User: The target is the regulatory protein RecX from Paracoccaceae, possibly just one domain of it. The binder is an antibody Fv.

Target sequence: MGELVAGEVGYQIQKHCPDIRMRRLRALGKLNRLADYARDQGYSDKDFDALSKDPEARALRDGRVDAYLNAQGVTKGDVDSYCQLGYREIEAKTFVGRLLR

Starting heavy and light chains: VH: DVKLVESGGGLVKLGGSLKLSCAASGFSLYLSTFSWVRQTPEKRLELVAVIQEFLGWIYYPDTVKGRFTISRDNAQNTLYLQMSSLKSEDTALYYCARSGGSLFFAMDYWGQGTTLTVSS VL: DVVMTQTPLSLPVSLGDQASISCRSSQSILHEDGNTYLHWYLQKPGQSPKLLIYKVSNRASGVPDRFSGSGSGTDFTLKISRVEAEDLGVYFCSQNLEYPDTFGGGTKLEIK

Folding the sequences together gives this model.
Amino acid sequence: MGELVAGEVGYQIQKHCPDIRMRRLRALGKLNRLADYARDQGYSDKDFDALSKDPEARALRDGRVDAYLNAQGVTKGDVDSYCQLGYREIEAKTFVGRLLR
Amino acid sequence: DVKLVESGGGLVKLGGSLKLSCAASGFSLYLSTFSWVRQTPEKRLELVAVIQEFLGWIYYPDTVKGRFTISRDNAQNTLYLQMSSLKSEDTALYYCARSGGSLFFAMDYWGQGTTLTVSS
Amino acid sequence: DVVMTQTPLSLPVSLGDQASISCRSSQSILHEDGNTYLHWYLQKPGQSPKLLIYKVSNRASGVPDRFSGSGSGTDFTLKISRVEAEDLGVYFCSQNLEYPDTFGGGTKLEIK
């Protein structure tokens, strides 16, 4: 769950900051590994399809994403605040920063 | 067995708008990435929109960013491409394509395409 | 964007000939996982593209072994050891390491 939140933070940064791009294959590889782990735990493809369409699960993820962005000084509509977070995450090689370049 | 069927193409004037549909069936979607790819009259293939099914992550190349919008209807397993501010260079055959991780995200399923013609 | 350059644009052959198609990328498409994200598609007349080769040299399901891919760095080759009628069409190379995915300009394999 934390990796999905971190991934979405990275997506929001690259979505709003034109200077920063997502390392898409790294991000998708992590999603595939997460899916493989869940399959080993007995989750089906229908369970994943249901999760992808679940508005409560998406709202929970989005709430945690918004909380992180706010805590890091990101302001809606302020492109520079997204870019500055992205630069900090990249330099510090955080989970989020390792998904960006 | 995955099947992709595009529809909604037609003739549109410069500056006009059109919405394309892609009906997807016969598969689990959760790790799929869906793309709209257009083929120009010169037969060049160009990516125009991408959505990752599980994450909802969307990407547009600069040539269409701000003019095209990809979206999906979860209940009907249908993808849409809303196109606006159409230019003559948008004339093309528009394909819906699917990719997944097992083939290194190569586009392993393509629809038959739907044609957009932009006239002056 | 990564530019993919294909040669030749048109490749006339007789049935039974060997055919060779080149693709060059404007930068390396080698990923940190050790894989090179270069794929080949075939678009037969009147049809949509179909995946032929993924990751340089791996044949997609149902693709005959007369198709082989090779290459490294920025230079890649698709070979058809003995061309058959069903092989005619336009061949595209593609990379998907970097957004946007980009395609070569195509090579039309046609009868002399």

Where is the site?

Expert: It is mostly helical, including target Glu8, Tyr11, Arg24, Leu25, Leu28, Leu31 and Asp49. Numbering runs sequentially along each chain, not by an antibody scheme. All structures and outcomes here are computed predictions, not measurements.

User: The first variant combines heavy L55F with light Y99E and D101T. Leu55 touches target Leu31, while Tyr99 rests against target Arg24 and Asp101 forms a salt bridge with it. Gain, loss or no change?

Expert: A predicted loss. Phe55 reaches target Leu4, Leu28 and Leu31, and Glu99 takes over the salt bridge, but the pose shifts and heavy Tyr30 loses its hydrogen bond to target Asp45. No single change can be blamed.

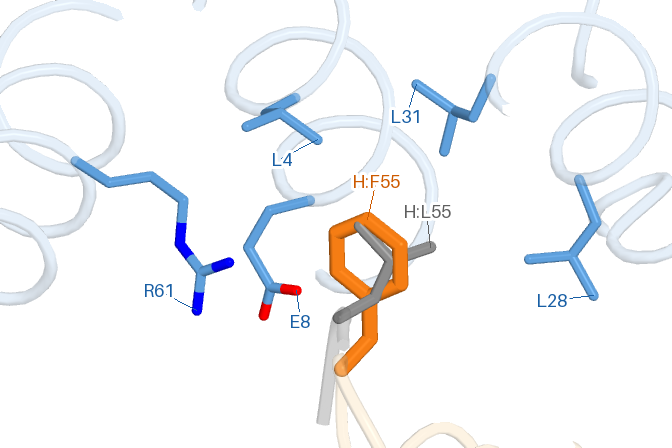
Heavy L55F near target Leu4, Leu28 and Leu31, with old side chains gray, new ones orange and target residues blue. Here and below, any dashes link polar atoms that lie close in one sampled model; some don't hold up in repeat predictions, and the text doesn't count them.

User: Heavy Trp57 lies against target Gly7, Glu8, Tyr11, Met22 and Ala27, and hydrogen-bonds to Glu8. Would W57I count as affinity-maturing?

Expert: No, predicted affinity erodes sharply, and no reliable pose emerges. Isoleucine probably cannot fill the space of the broad indole ring, and its side chain donates no hydrogen bond.

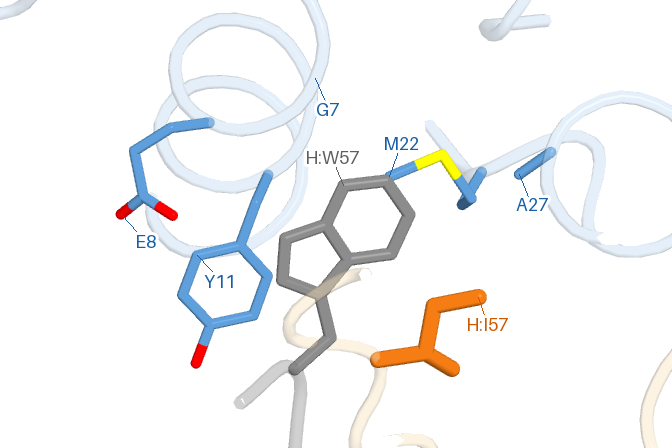
Heavy W57I near target Gly7, Glu8, Tyr11, Met22 and Ala27.

User: Heavy Leu29 makes a backbone hydrogen bond to target Asp49, and heavy Leu31 touches target Leu31 and Ala35. Is binding impaired by L29I with L31R?

Expert: Yes, severely in the prediction. Ile29 makes no lasting contact. Arg31 pairs with target Asp36 and Asp45 but sits near the like-charged target Arg39, and the pose moves. A charge may suit this nonpolar patch poorly, though either change could be responsible.

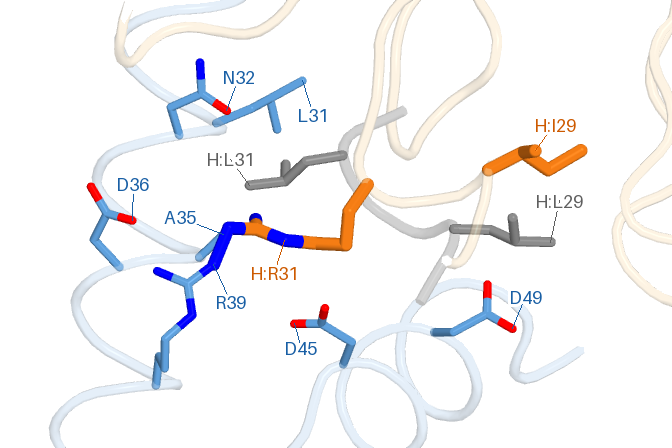
Heavy L31R and L29I near target Leu31, Ala35, Asp36, Arg39, Asp45 and Asp49.

User: Next are heavy W57M and Y59V with light H31L. Trp57 has the contacts around target Glu8, Tyr59 has no steady partner, and His31 touches target Leu25. The effect?

Expert: Negative, and strongly so in the model, which finds no convincing pose. Losing the tryptophan may be explanation enough.

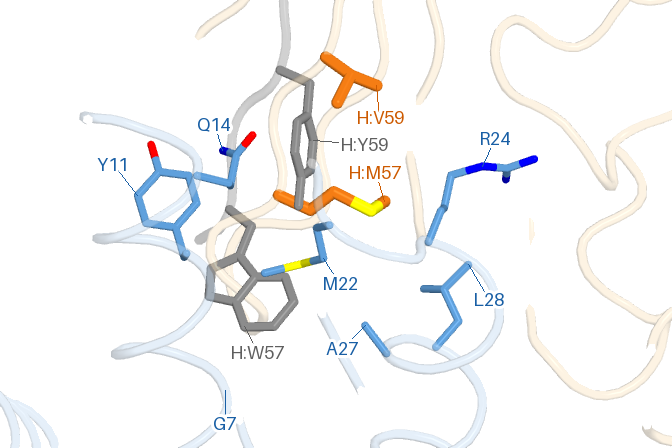
Heavy W57M and Y59V near target Gly7, Tyr11, Met22 and Arg24.

User: Light Asn96 hydrogen-bonds to target Arg24 through the backbone. Does N96S leave binding unchanged?

Expert: No, predicted binding goes up, making this the best design so far. Ser96 keeps that bond, while heavy Phe104 gains contact with target Leu25 and Leu28, and heavy Gly101 gains a backbone bond to target Asn32. The smaller side chain may let the neighbouring heavy loop settle closer.

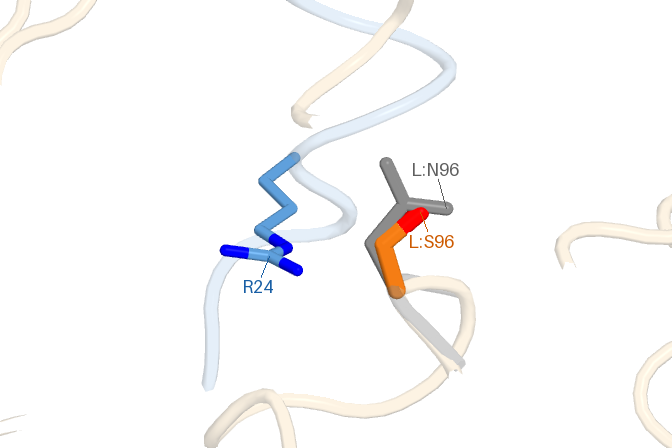
Light N96S beside target Arg24.

User: With Ser96 carried forward, take heavy I58L. Ile58 makes a backbone hydrogen bond to target Tyr11. Gain, loss or no change?

Expert: No real change is predicted, so Ile58 stays. Leucine makes the same bond, as expected for a backbone contact and a similar side chain.

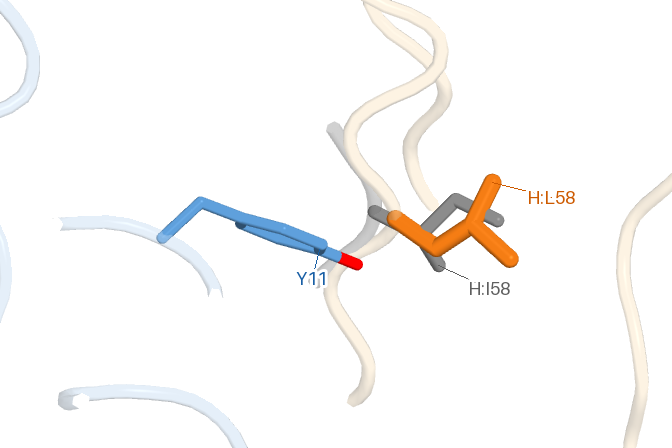
Heavy I58L beside target Tyr11.

User: Now heavy I58Y and F105A with light P100Y. Ile58 bonds to target Tyr11, Phe105 nestles against target Arg24, Leu25 and Leu28, and Pro100 has no steady contact. Do these mature affinity?

Expert: No, computed affinity drops steeply, with no trustworthy pose. Stripping the ring from that patch is a plausible cause, but either new tyrosine could also disturb its loop.

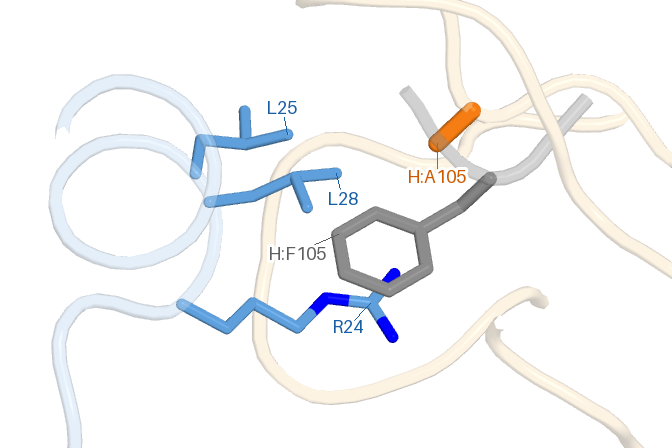
Heavy F105A laid onto the earlier design's pose, near target Arg24, Leu25 and Leu28.

User: Heavy Tyr30 hydrogen-bonds to target Arg39 and Asp45 and touches Phe48 and Asp49. Heavy Phe54 contacts target Leu4, Leu31, Phe48, Leu51 and Ser52. Is binding impaired by Y30M with F54Q?

Expert: Not at all; it is predicted to improve, and this becomes the best design so far. Met30 lies along target Ala35, Arg39, Asp45 and Phe48. Gln54 hydrogen-bonds to target Asp49 and, through the backbone, Arg58, while heavy Glu53 gains a salt bridge to target Lys53. Flexible side chains may fit here better than rings, though the credit cannot be divided.

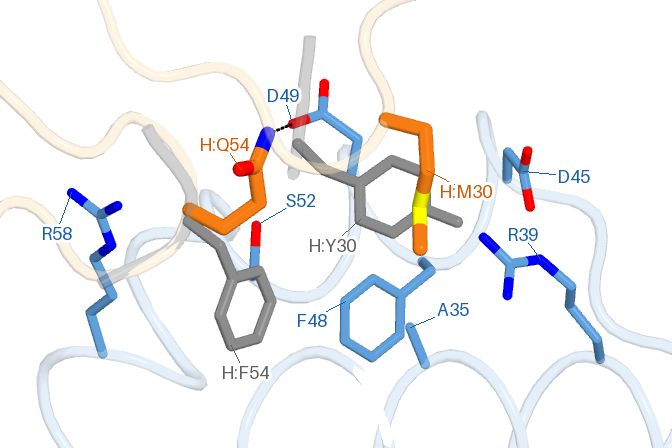
Heavy F54Q and Y30M near target Ala35, Arg39, Asp45, Phe48, Asp49 and Arg58.

User: Building on that, consider light H31D, E98Q and D101T. His31 touches target Leu25, while Glu98 and Asp101 form salt bridges with target Arg101 and Arg24, respectively. The effect?

Expert: Negative, by a wide predicted margin, and the pose becomes uncertain. Removing two partners for arginines while putting a charge beside a leucine offers several possible causes.

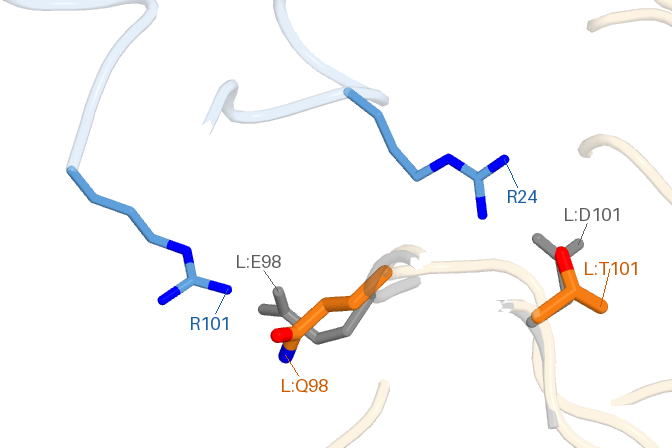
Light E98Q and D101T laid onto the earlier design's pose, near target Arg24 and Arg101.

User: Heavy Leu31 meets target Leu31, Asn32 and Ala35. Heavy Leu55 also touches target Leu31 and makes a backbone bond to target Arg61. Do L31W and L55Y leave binding unchanged?

Expert: No, modelled binding goes far down. Trp31 reaches target Phe48 and Tyr55 meets target Leu4, but the pose shifts, breaking the links from heavy Glu53 to target Lys53 and heavy Gln54 to target Asp49. The two rings together may be too bulky.

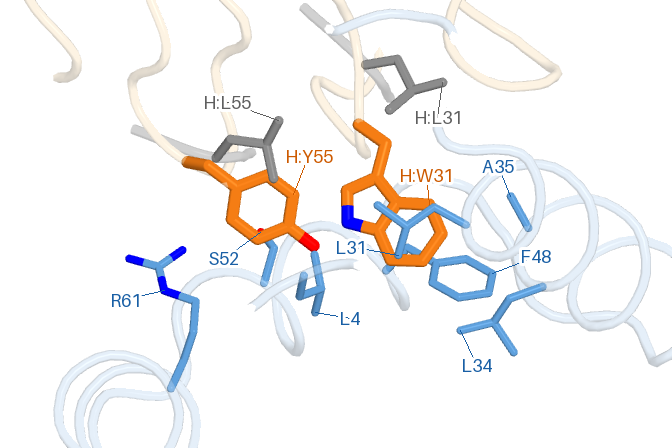
Heavy L31W and L55Y near target Leu4, Leu31, Ala35 and Phe48.

User: What about heavy F105L with light H31D? Phe105 covers target Arg24, Leu25 and Leu28, and His31 shares Leu25. Gain, loss or no change?

Expert: A large predicted loss. Leu105 reaches only target Leu25, Asp31 has no stable contact, and heavy Phe104 lets go of target Leu28. Poorer coverage of the two leucines is the likely reason, with each change's share unknown.

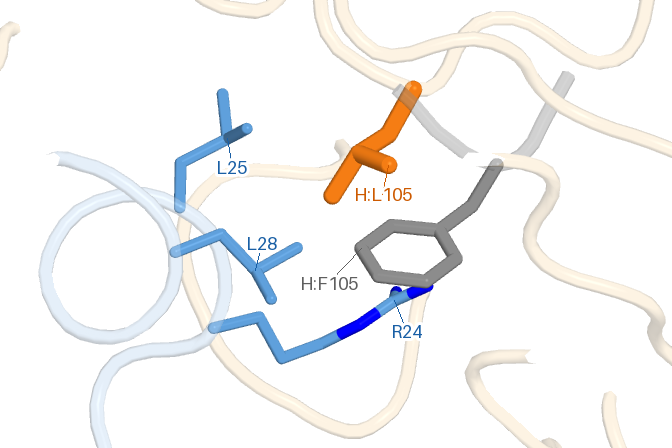
Heavy F105L near target Arg24, Leu25 and Leu28.

User: Light Ser96 only grazes target Arg24 and Leu25 at this stage. Would S96L be affinity-maturing?

Expert: No, predicted affinity erodes. Leucine makes no closer contact, heavy Phe104 loses target Leu25, and heavy Gln54 loses its backbone bond to target Arg58. This fits the idea that a small residue here helps its neighbours sit well.

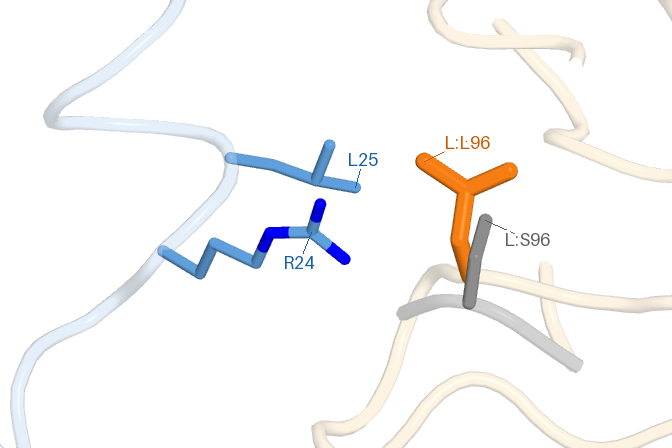
Light S96L near target Arg24 and Leu25.

User: Next, heavy L55M with light I29L and L97F. Leu55 contacts target Leu31 and Arg61, Ile29 has no steady partner, and Leu97 touches target Leu25. Is binding impaired?

Expert: No, the prediction has it enhanced, giving a new best design so far. Met55 spans target Leu4 and Leu31, with a backbone bond to target Arg58. Phe97 stays against target Leu25, Leu29 still has no steady contact, and heavy Met30 extends to target Tyr43 and Ser44. Methionine may reach both leucines without a ring's rigid bulk, but its contribution is not isolated.

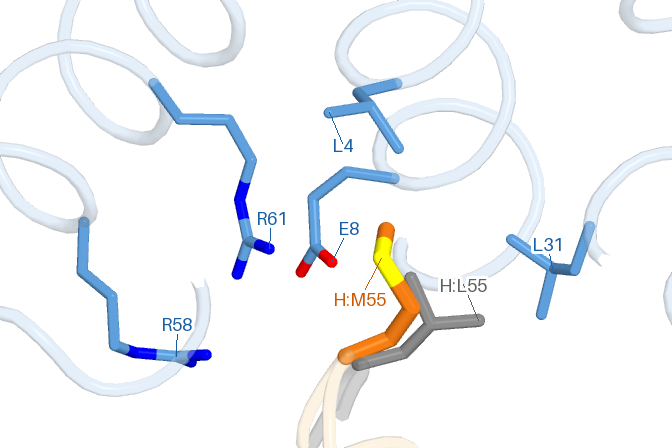
Heavy L55M near target Leu4, Leu31, Arg58 and Arg61.

User: Keeping those three, take light D101N. Asp101 forms the salt bridge with target Arg24. The effect?

Expert: Negative, and the predicted drop is large. Asn101 merely brushes the arginine, and heavy Met30 loses target Arg39, Tyr43 and Ser44. Asparagine is nearly the same size, so the missing charge probably matters. Glu99 may have partly compensated for it in the first variant.

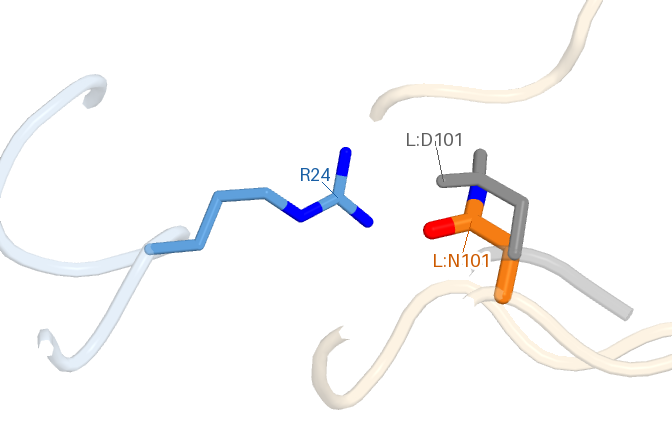
Light D101N beside target Arg24.

User: Heavy Trp57 now contacts target Gly7, Glu8, Tyr11, Met22 and Leu31, and light Ser96 makes a backbone bond to target Arg24. Do heavy W57T and light S96M leave binding unchanged?

Expert: No, computed binding falls heavily, and no dependable pose is found, as with every variant lacking Trp57. A larger residue at light 96 may add to the cost.

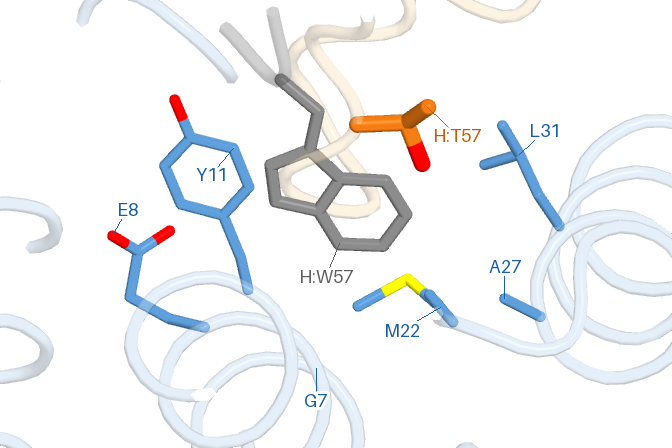
Heavy W57T near target Gly7, Glu8, Tyr11, Met22 and Leu31.

User: Heavy Ser28 rests against target Asp49. Gain, loss or no change from S28A?

Expert: Essentially no predicted change, so Ser28 stays. Alanine only skims target Asp45, Lys46 and Asp49, suggesting that the hydroxyl contributes little.

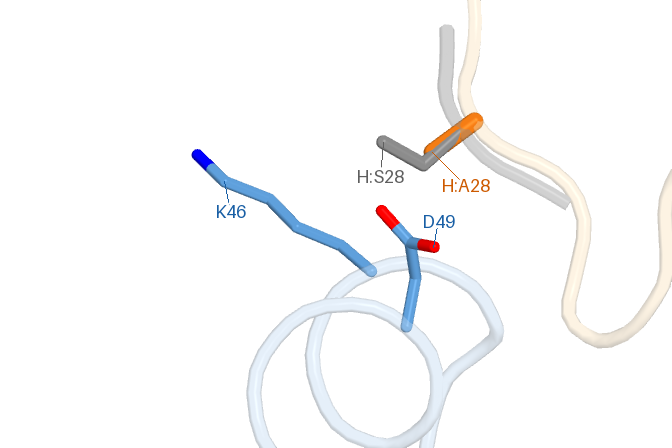
Heavy S28A near target Lys46 and Asp49.

User: Light Tyr99 lies against target Arg24 and hydrogen-bonds to it. Would Y99G mature affinity?

Expert: No, predicted affinity stays about flat, and Tyr99 is kept. Glycine makes only glancing contact with target Arg21 and Arg24, and light Ser96 loses its backbone bond. The contacts do not explain why this costs so little.

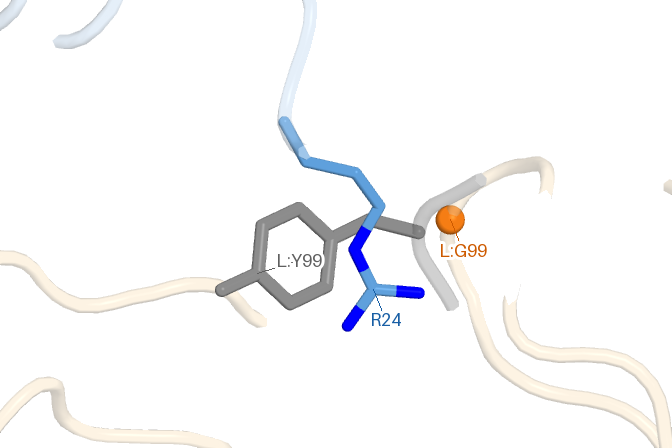
Light Y99G beside target Arg24.

User: Which design is best overall?

Expert: The one carrying heavy Y30M, F54Q and L55M with light I29L, N96S and L97F. It is predicted to bind far better than the start, with a confidently modelled interface.

Its sequences: VH: DVKLVESGGGLVKLGGSLKLSCAASGFSLMLSTFSWVRQTPEKRLELVAVIQEQMGWIYYPDTVKGRFTISRDNAQNTLYLQMSSLKSEDTALYYCARSGGSLFFAMDYWGQGTTLTVSS VL: DVVMTQTPLSLPVSLGDQASISCRSSQSLLHEDGNTYLHWYLQKPGQSPKLLIYKVSNRASGVPDRFSGSGSGTDFTLKISRVEAEDLGVYFCSQSFEYPDTFGGGTKLEIK

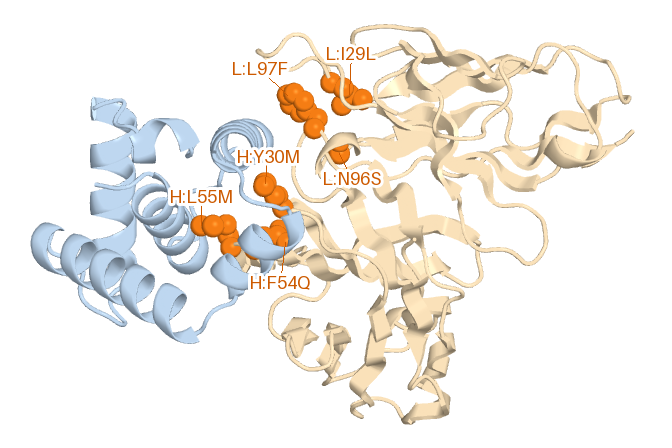
The whole final complex, with the target pale blue, the binder pale orange and side chains that differ from the start as orange spheres.

User: What does this target want from a binder?

Expert: The predictions favor tryptophan at heavy 57, against target Glu8 and Tyr11, and a negative charge at light 101, facing target Arg24. Single changes support both, as they do a small serine at light 96.

On evidence from combined changes, they favor heavy Phe105 and light His31 around target Leu25, leucine at heavy 31, flexible methionines at heavy 30 and 55, and a polar glutamine at heavy 54 for target Asp49. Heavy 28 and light 99 appear tolerant, and heavy 58 accepts leucine.

They argue against shrinking heavy Trp57 or Phe105, neutralizing light Asp101, enlarging light Ser96, placing charges at position 31 of either chain, and crowding heavy 31 and 55 with rings.